# Reworking a helical minibinder against a DUF523 domain-containing protein

The target is a DUF523 domain-containing protein from Loigolactobacillus, and the site poses a mixed chemical problem. Glycine and hydrophobic side chains lie close to charged residues of both signs, and much of the surface is loop, where exposed backbone groups need polar partners. A binder must bury greasy surface while matching charge. The structures and the outcomes below were all computed, not measured, so whether any design binds is unknown.

Target sequence: MCGRSIAVVSHCVLNQNVVVHGLERAVGAFPFVKDIPGKIGLVQLPCPEFLLLGPDRPSMTYKDYLEINNYQQKCTQLLAPTILELKGYQKAGVRIIGLIGIAQSPNCGITGQRGVFMTEFLQLCQENNIRMPYIEVPIDYPDDRQFGKKVSLFLKGDH

Starting minibinder, 90 residues: SAELLAAVAEALRQIDGYMASIEAWRAAGGDDPEVERAHAFHQDMKSLFQRALGDEDEIALSRLLRIYRAQRKRVKRVFARVGIPDPNPD

Structure prediction before any mutation:
């Protein structure tokens, strides 16, 4: 059956211009985006760092983000349109087949010390009966030449 | 741990070397967007290491050290391309 599907991606996967200058790992989008099958829609998460702190913000640690006044609440507010969109896909029978996060990001990391923003996103998903498998862009990307293949296989497989 | 703090101190010495080499190259008239990004990268890493050290945040220090090390090949390729001598050739 030729089903409709989407994957959720951290904002910087499709647009490296949101990261603190110096921390970019690509011009424009990450190159591995070309390895994502074209039949899969991409839902881009908002970037909390850019939207709440702007382009000229200093680089910050996980602890720094937790110390910003009402940061977690602001993250959940930014995520409201995305959660509404994901609920719409479920109602329409569009499969939510994966989440692409950023390894070791203080906001968008998934494994280990989960990022502040990603913690809020996944909590909202759980509260709305939205579940998806996940994969992370490794810290040595783009030198990890296999990541594009890994993403492609991840999005094809049942998880 | 003493091993983690020693590795961070070495990374900070390397960062100072890379930044000094880029600044000398700029002063000699160098201008390249990838070199400027490498300079910004090292400024960011130094700031993050210093904040994590002040907070005694060993989770952050370990995370930052892994990120710093993961980007060494990319920085060295940029230096080689424009002819900046590598202050940390090992």
């Amino acid at each position: 059956m030729c089903g409709r599907s989407i994957a959720v991606v951290s904002h910087c996967v499709l647009n490296q211009n949101v990261v603190v200058h110096g921390l970019e790992r690509a011009v424009g989008a990450f190159p591995f985006v070309k390895d994502i099958p074209g039949k899969i829609g991409l839902v881009q998460l908002p970037c909390p760092e850019f939207l709440l702190l702007g382009p000229d913000r200093p680089s910050m640690t996980y602890k720094d983000y937790l110390e910003i006044n009402n940061y977690q609440q602001k993250c959940t507010q930014l995520l409201a349109p995305t959660i509404l969109e994901l609920k719409g896909y479920q109602k329409a029978g569009v499969r939510i087949i994966g989440l692409i996060g950023i390894a070791q990001s203080p906001n968008c990391g998934i494994t280990g010390q989960r990022g502040v923003f990603m913690t809020e996103f996944l909590q909202l998903c759980q509260e709305n009966n939205i579940r998806m498998p996940y994969i992370e862009v490794p810290i040595d990307y783009p030198d990890d030449r296999q990541f594009g293949k890994k993403v492609s296989l991840f999005l094809k497989g049942d998880h | 741990s003493a091993e983690l703090l020693a590795a961070v101190a070495e990374a900070l010495r390397q960062i100072d070397g890379y930044m000094a080499s880029i600044e000398a190259w700029r002063a000699a008239g160098g201008d390249d967007p990838e070199v400027e990004r490498a300079h910004a990268f090292h400024q960011d890493m130094k700031s993050l290491f210093q904040r994590a050290l002040g907070d005694e945040d060993e989770i952050a220090l370990s995370r930052l050290l892994r990120i710093y090390r993961a980007q060494r090949k990319r920085v060295k390729r940029v230096f080689a391309r424009v002819g900046i001598p590598d202050p940390n050739p090992d």

Two binder helices formed the starting interface. Helix 2 set F41 against target G22 and L23, L48 against S59, M60 and T61, and R51 in a salt bridge with D64. Helix 3 placed R63 and R66 near Q104, Q71 near I139, and R77 in a salt bridge with D143. Each variant below is compared with the parent, the best design up to that point.

## R51H with Q71I

For the variant carrying R51H and Q71I, affinity for the target was predicted to fall far below the parent's, so the starting design stayed the parent. In helix 2, R51 had paired with target D64; in helix 3, the Q71 side chain had hydrogen-bonded to the backbone of I139. The model gave no reliable placement for the variant. Histidine is a weaker positive charge and isoleucine cannot hydrogen-bond through its side chain, so either change may have hurt; the pair doesn't say which.

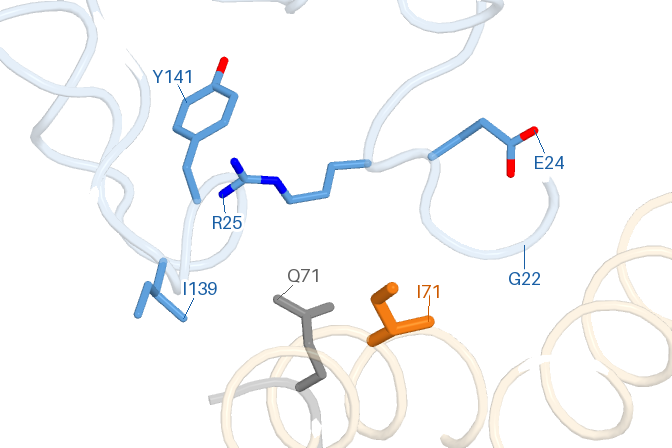
Close-up of Q71I, with the old side chain in gray, the new one in orange, and target residues G22, E24, R25, I139 and Y141 in blue. Each close-up shows one of several predicted models, with close polar atoms joined by dashes; the discussion ignores those that don't recur across predictions.

## D57E

The predicted effect of D57E on affinity was strongly detrimental, and the parent was kept. D57 sits in the loop between helices 2 and 3, where it only grazed target K63. Glutamate keeps the negative charge and is just slightly longer, yet the variant had no dependable pose. The contacts don't explain so large a loss.

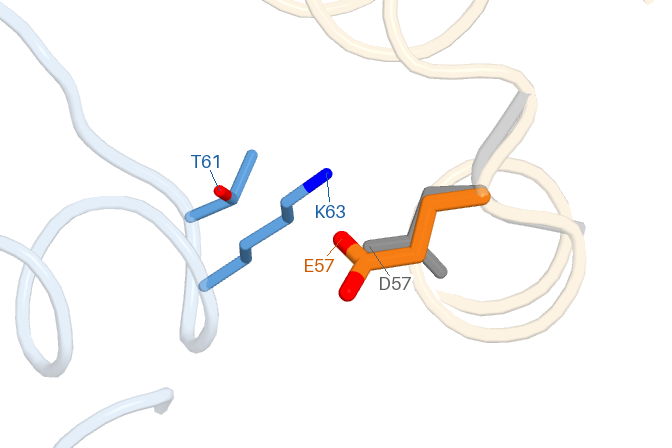
Close-up of D57E, with target residues T61 and K63.

## L48Q

Against the target, the L48Q variant was predicted to perform better than the parent, and it became the new parent. On helix 2, L48 had packed against S59, M60 and T61. Q48 kept only S59 but added a hydrogen bond to it, and the neighboring D44 exchanged its backbone hydrogen bond to S59 for one from its side chain. R37 lost its contact with H21. A polar side chain probably suited the serine, enough to offset the lost packing.

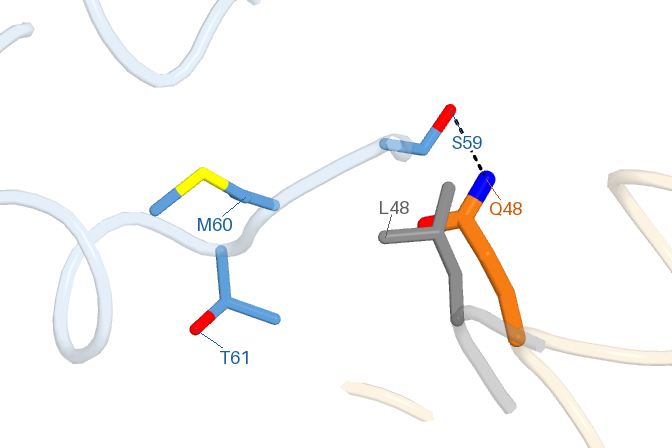
Close-up of L48Q, with target residues S59, M60 and T61.

## F41N

What F41N did, basically, was sharply reduce predicted binding, so the L48Q design remained the parent. F41, on helix 2, had packed against target G22 and L23. No trustworthy pose came back with asparagine there. Asparagine is smaller and polar, so the likely cost was the hydrophobic contact with L23.

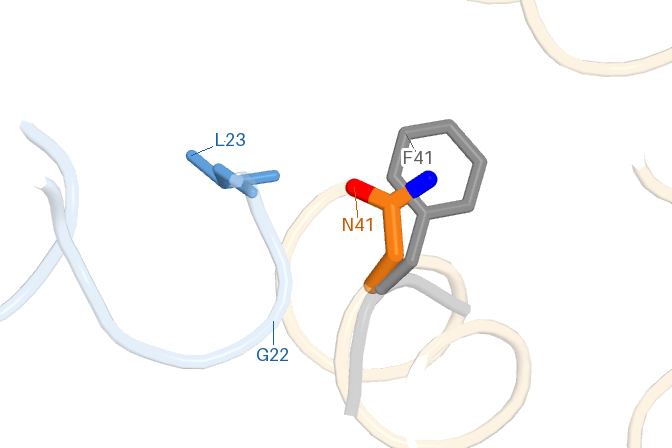
Close-up of F41N, with target residues G22 and L23.

## Q71E

For the Q71E variant, predicted affinity fell a long way relative to the parent, which was retained. In this parent, Q71 on helix 3 touched target R25, I139 and Y141 only lightly. Glutamate is close to glutamine in size, and its negative charge might have been expected to welcome R25. The variant nonetheless lacked a convincing pose, and the contacts offer no clear reason.

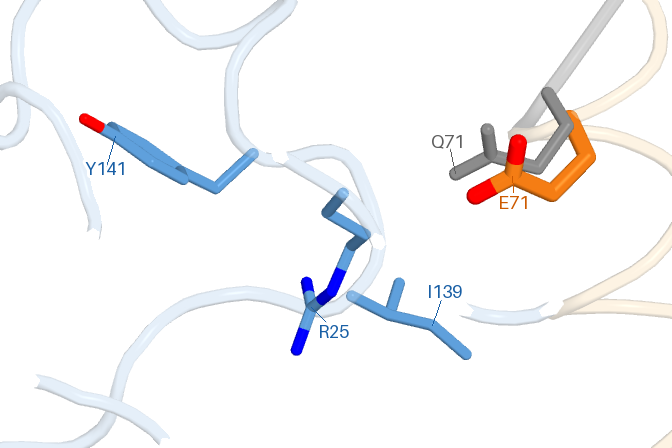
Close-up of Q71E, with target residues R25, I139 and Y141.

## Q48M

The effect of Q48M on affinity was predicted to be heavily detrimental, and the parent stood. Q48 had packed against S59 and hydrogen-bonded to it. Methionine is of similar length but cannot replace that hydrogen bond, which may be part of the cost. The model could not settle on a pose for the variant, so no new contacts can be read.

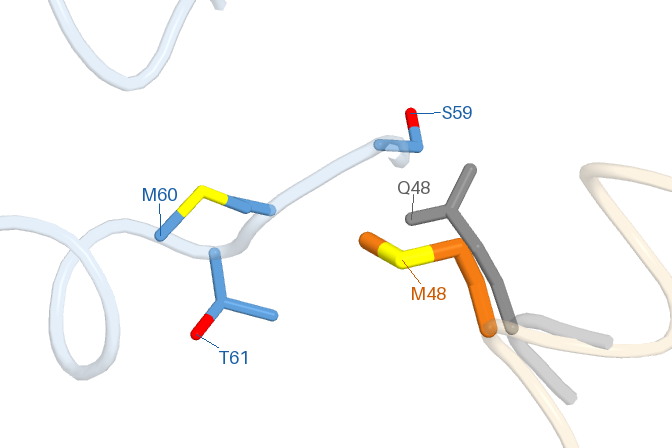
Close-up of Q48M, with target residues S59, M60 and T61.

## R66L with K73Y

Against the target, the variant with R66L and K73Y was predicted to perform far worse than the parent, which carried on unchanged. Both positions lie on helix 3 and made only marginal contacts: R66 with Q104 and I139, K73 with D143. The new pose was not reliable. Replacing K73 removed a positive charge near an aspartate, which could have hurt, but the two changes were never separated.

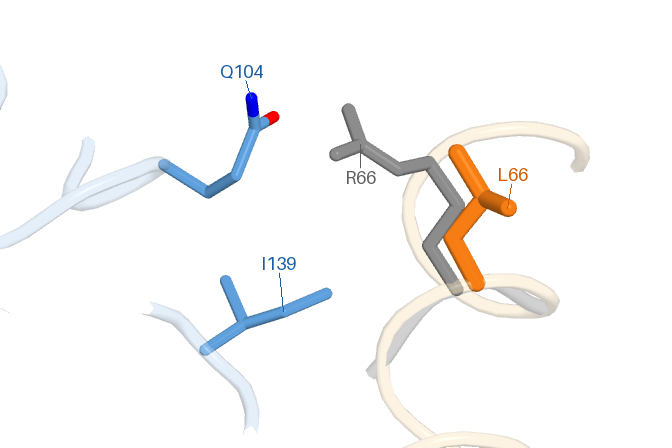
Close-up of R66L laid onto the earlier design's pose, with target residues Q104 and I139.

## R66P

What R66P did, basically, was boost predicted binding, and this variant became the parent. R66 had barely met Q104 and I139; P66 packed against I139. Nearby, I67 also came to pack on I139, while Q71 gained packing on R25 and a side-chain hydrogen bond to the backbone of Y141. Proline usually disfavors the middle of a helix, so the gain is notable. Its compact, nonpolar ring may simply suit I139 better than a charged arginine.

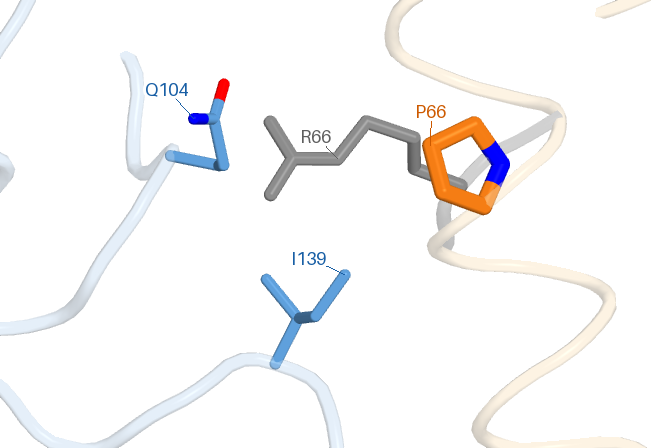
Close-up of R66P, with target residues Q104 and I139.

## Q48L with I67F

For the variant with Q48L and I67F, affinity was predicted to rise relative to the parent, and it took over as parent. Q48 had by then kept only its packing on S59; L48 covered both S59 and M60. On helix 3, I67 had packed on I139, and F67 reached R25 as well. D44 regained its backbone hydrogen bond to S59 and R63 packed on Q104, while R37 lost its contacts with G22. The larger aromatic ring plausibly helped by covering more surface, but the two changes share the credit.

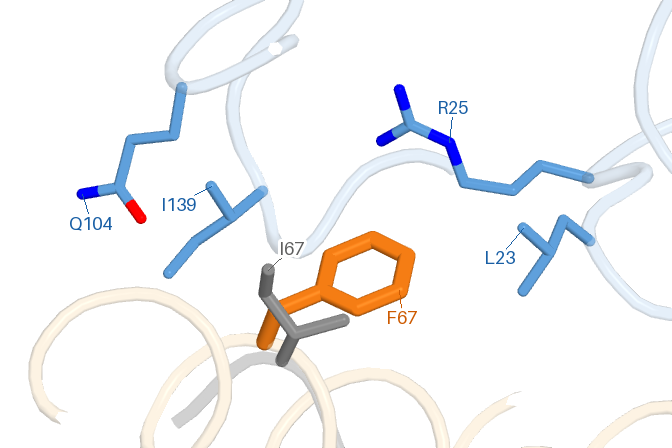
Close-up of I67F, with target residues L23, R25, Q104 and I139.

## L48F with F67S

The predicted effect of L48F with F67S was severely detrimental, and the parent stayed in place. L48 had packed on S59 and M60, and F67 on R25 and I139. Neither new side chain could be placed with confidence. Serine is too small to fill the space of a phenylalanine, a likely loss, though L48F may have contributed too.

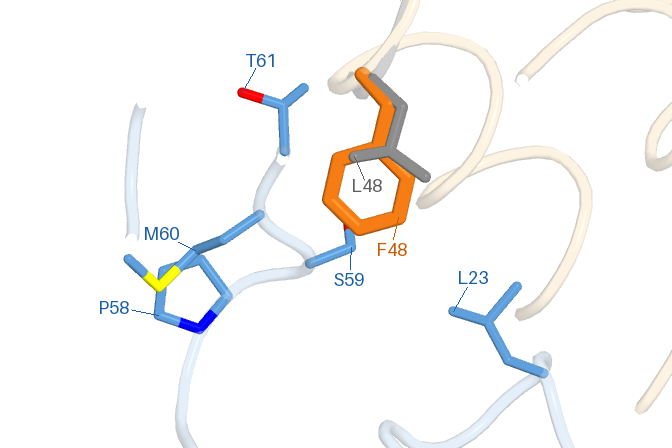
Close-up of L48F laid onto the earlier design's pose, with target residues L23, P58, S59, M60 and T61.

## R37K

Against the target, the R37K variant was predicted to perform far worse than the parent, so R37 was kept. This helix 2 arginine had only brushed G22 and E24. K37 kept the positive charge and even packed on E24, but D44 lost its backbone hydrogen bond to S59. That loss may matter, though it hardly accounts for the whole drop.

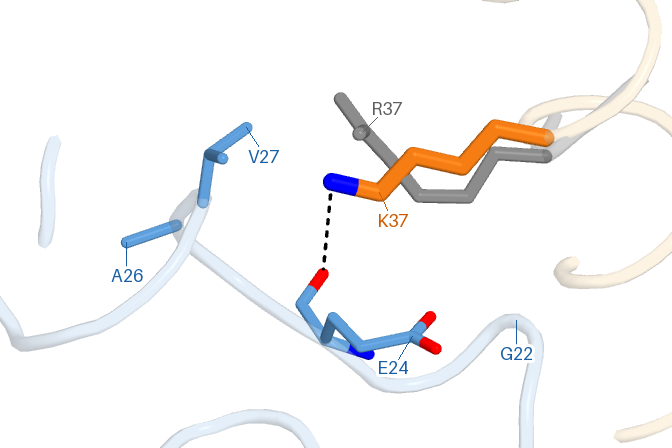
Close-up of R37K, with target residues G22, E24, A26 and V27.

## R51K

What R51K did, basically, was leave predicted binding about as it was, and the parent was not replaced. R51 had formed a salt bridge with target D64. K51 formed one too, and packed against the same residue. Either positive side chain apparently satisfies the aspartate.

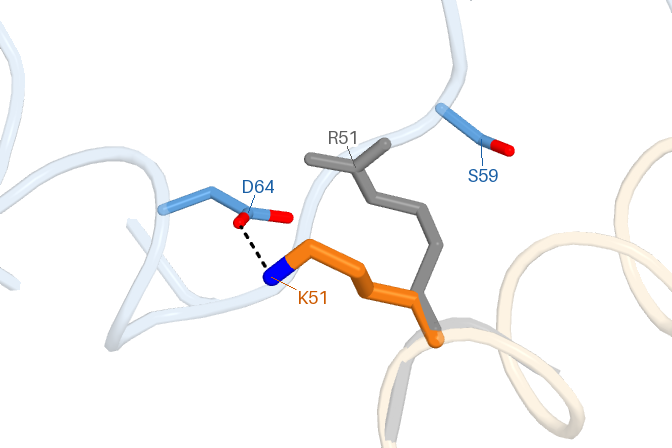
Close-up of R51K, with target residues S59 and D64.

## Q71R

For the Q71R variant, predicted affinity fell steeply relative to the parent, which was kept. Q71 had packed on R25, with its side chain hydrogen-bonded to the backbone of I139 and Y141. R71 turned to the backbone of L23 and E24 instead, and put its positive charge close to that of R25. P66 lost I139, while F67 and R74 lost R25. Charge repulsion with R25 is a plausible cause.

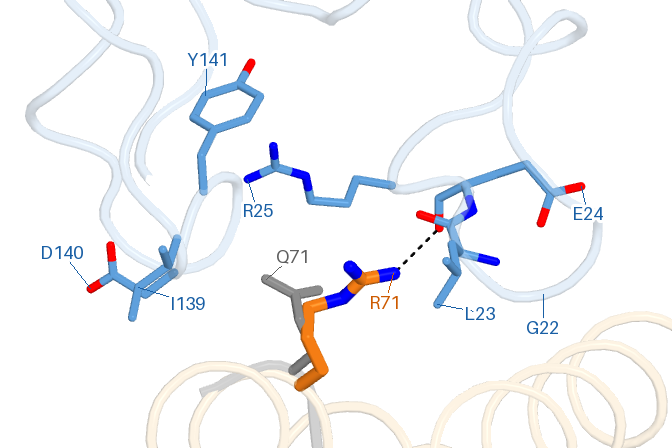
Close-up of Q71R, with target residues G22, L23, E24, R25, I139, D140 and Y141.

## R63Q

The expected effect of R63Q on affinity was close to none, and the parent was retained. On helix 3, R63 had packed on Q104 and Q113 and hydrogen-bonded to the backbone of Q113. Q63 kept only the packing on Q104. The Q113 contacts therefore seem to contribute little.

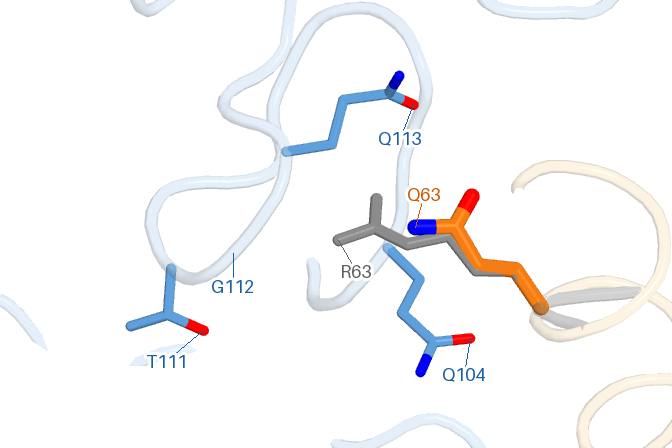
Close-up of R63Q, with target residues Q104, T111, G112 and Q113.

## R63T

Against the target, the R63T variant was predicted to perform about on par with the parent, which again stayed. Threonine is much shorter than arginine, yet T63 still packed on Q104 while giving up Q113. Packing on Q104 may be all this position needs to supply.

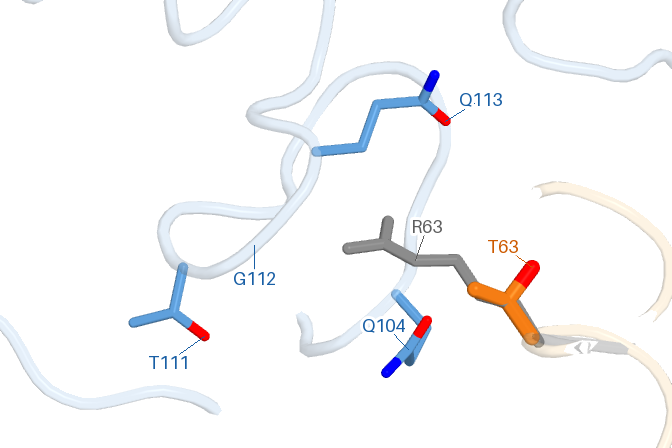
Close-up of R63T, with target residues Q104, T111, G112 and Q113.

## R51V

What R51V did, basically, was reduce predicted binding, by a plain margin, and the parent was kept. The salt bridge between R51 and D64 disappeared, and V51 scarcely met the aspartate. Valine has no charge to offer D64, which probably explains the drop.

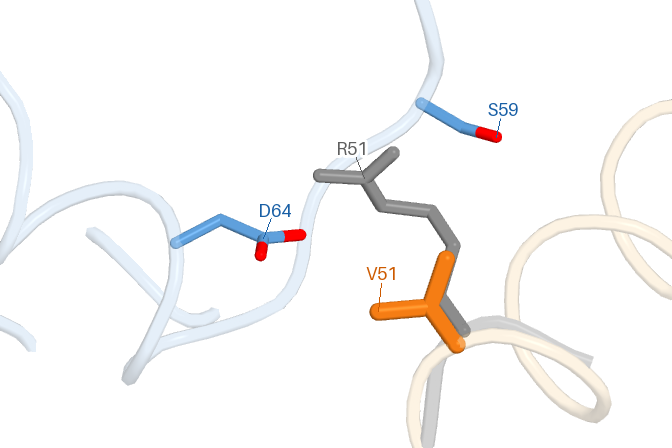
Close-up of R51V, with target residues S59 and D64.

## The final design

The best design overall was the variant that brought in Q48L and I67F on top of R66P. Because position 48 had returned to leucine, it differs from the starting design only at P66 and F67. It was predicted to bind far better than the start.

Final sequence: SAELLAAVAEALRQIDGYMASIEAWRAAGGDDPEVERAHAFHQDMKSLFQRALGDEDEIALSRLLPFYRAQRKRVKRVFARVGIPDPNPD

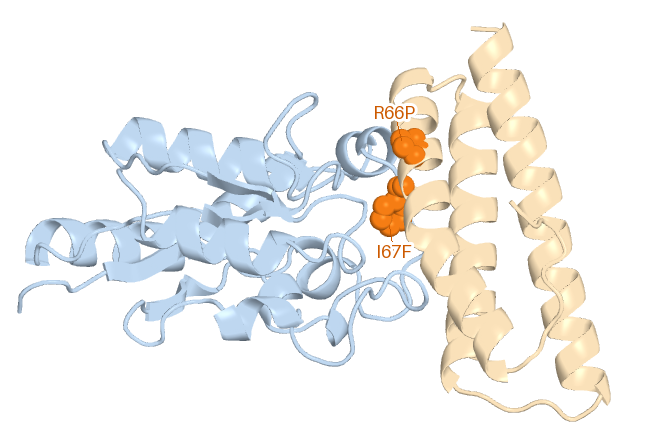
The whole final complex, with the target in pale blue, the binder in pale orange, and the side chains that differ from the start as orange spheres.

## What this target wants from a binder

The predictions favor a binder that sets two helices against the site, each with its own chemistry. On helix 2, position 41 favors phenylalanine against G22 and L23, and asparagine should be avoided. Position 51 favors a positive charge facing D64: arginine and lysine were level, and valine was worse. Arginine is preferred at 37, for reasons the contacts only partly show.

Position 48, facing S59 and M60, depends on context. Glutamine beat leucine in the starting design, leucine returned in a winning pair, and methionine failed in place of glutamine. Phenylalanine failed only alongside another change.

On helix 3, the predictions favor proline at 66 against I139 and, less certainly, phenylalanine at 67 against R25 and I139, since that change was never tested alone. Position 71 favors a neutral side chain able to hydrogen-bond to the backbone of I139 and Y141; both glutamate and arginine should be avoided. Position 63 tolerates arginine, glutamine or threonine, which leaves it free for other needs. In the loop between the helices, D57 is best left alone, even though its contacts don't say why.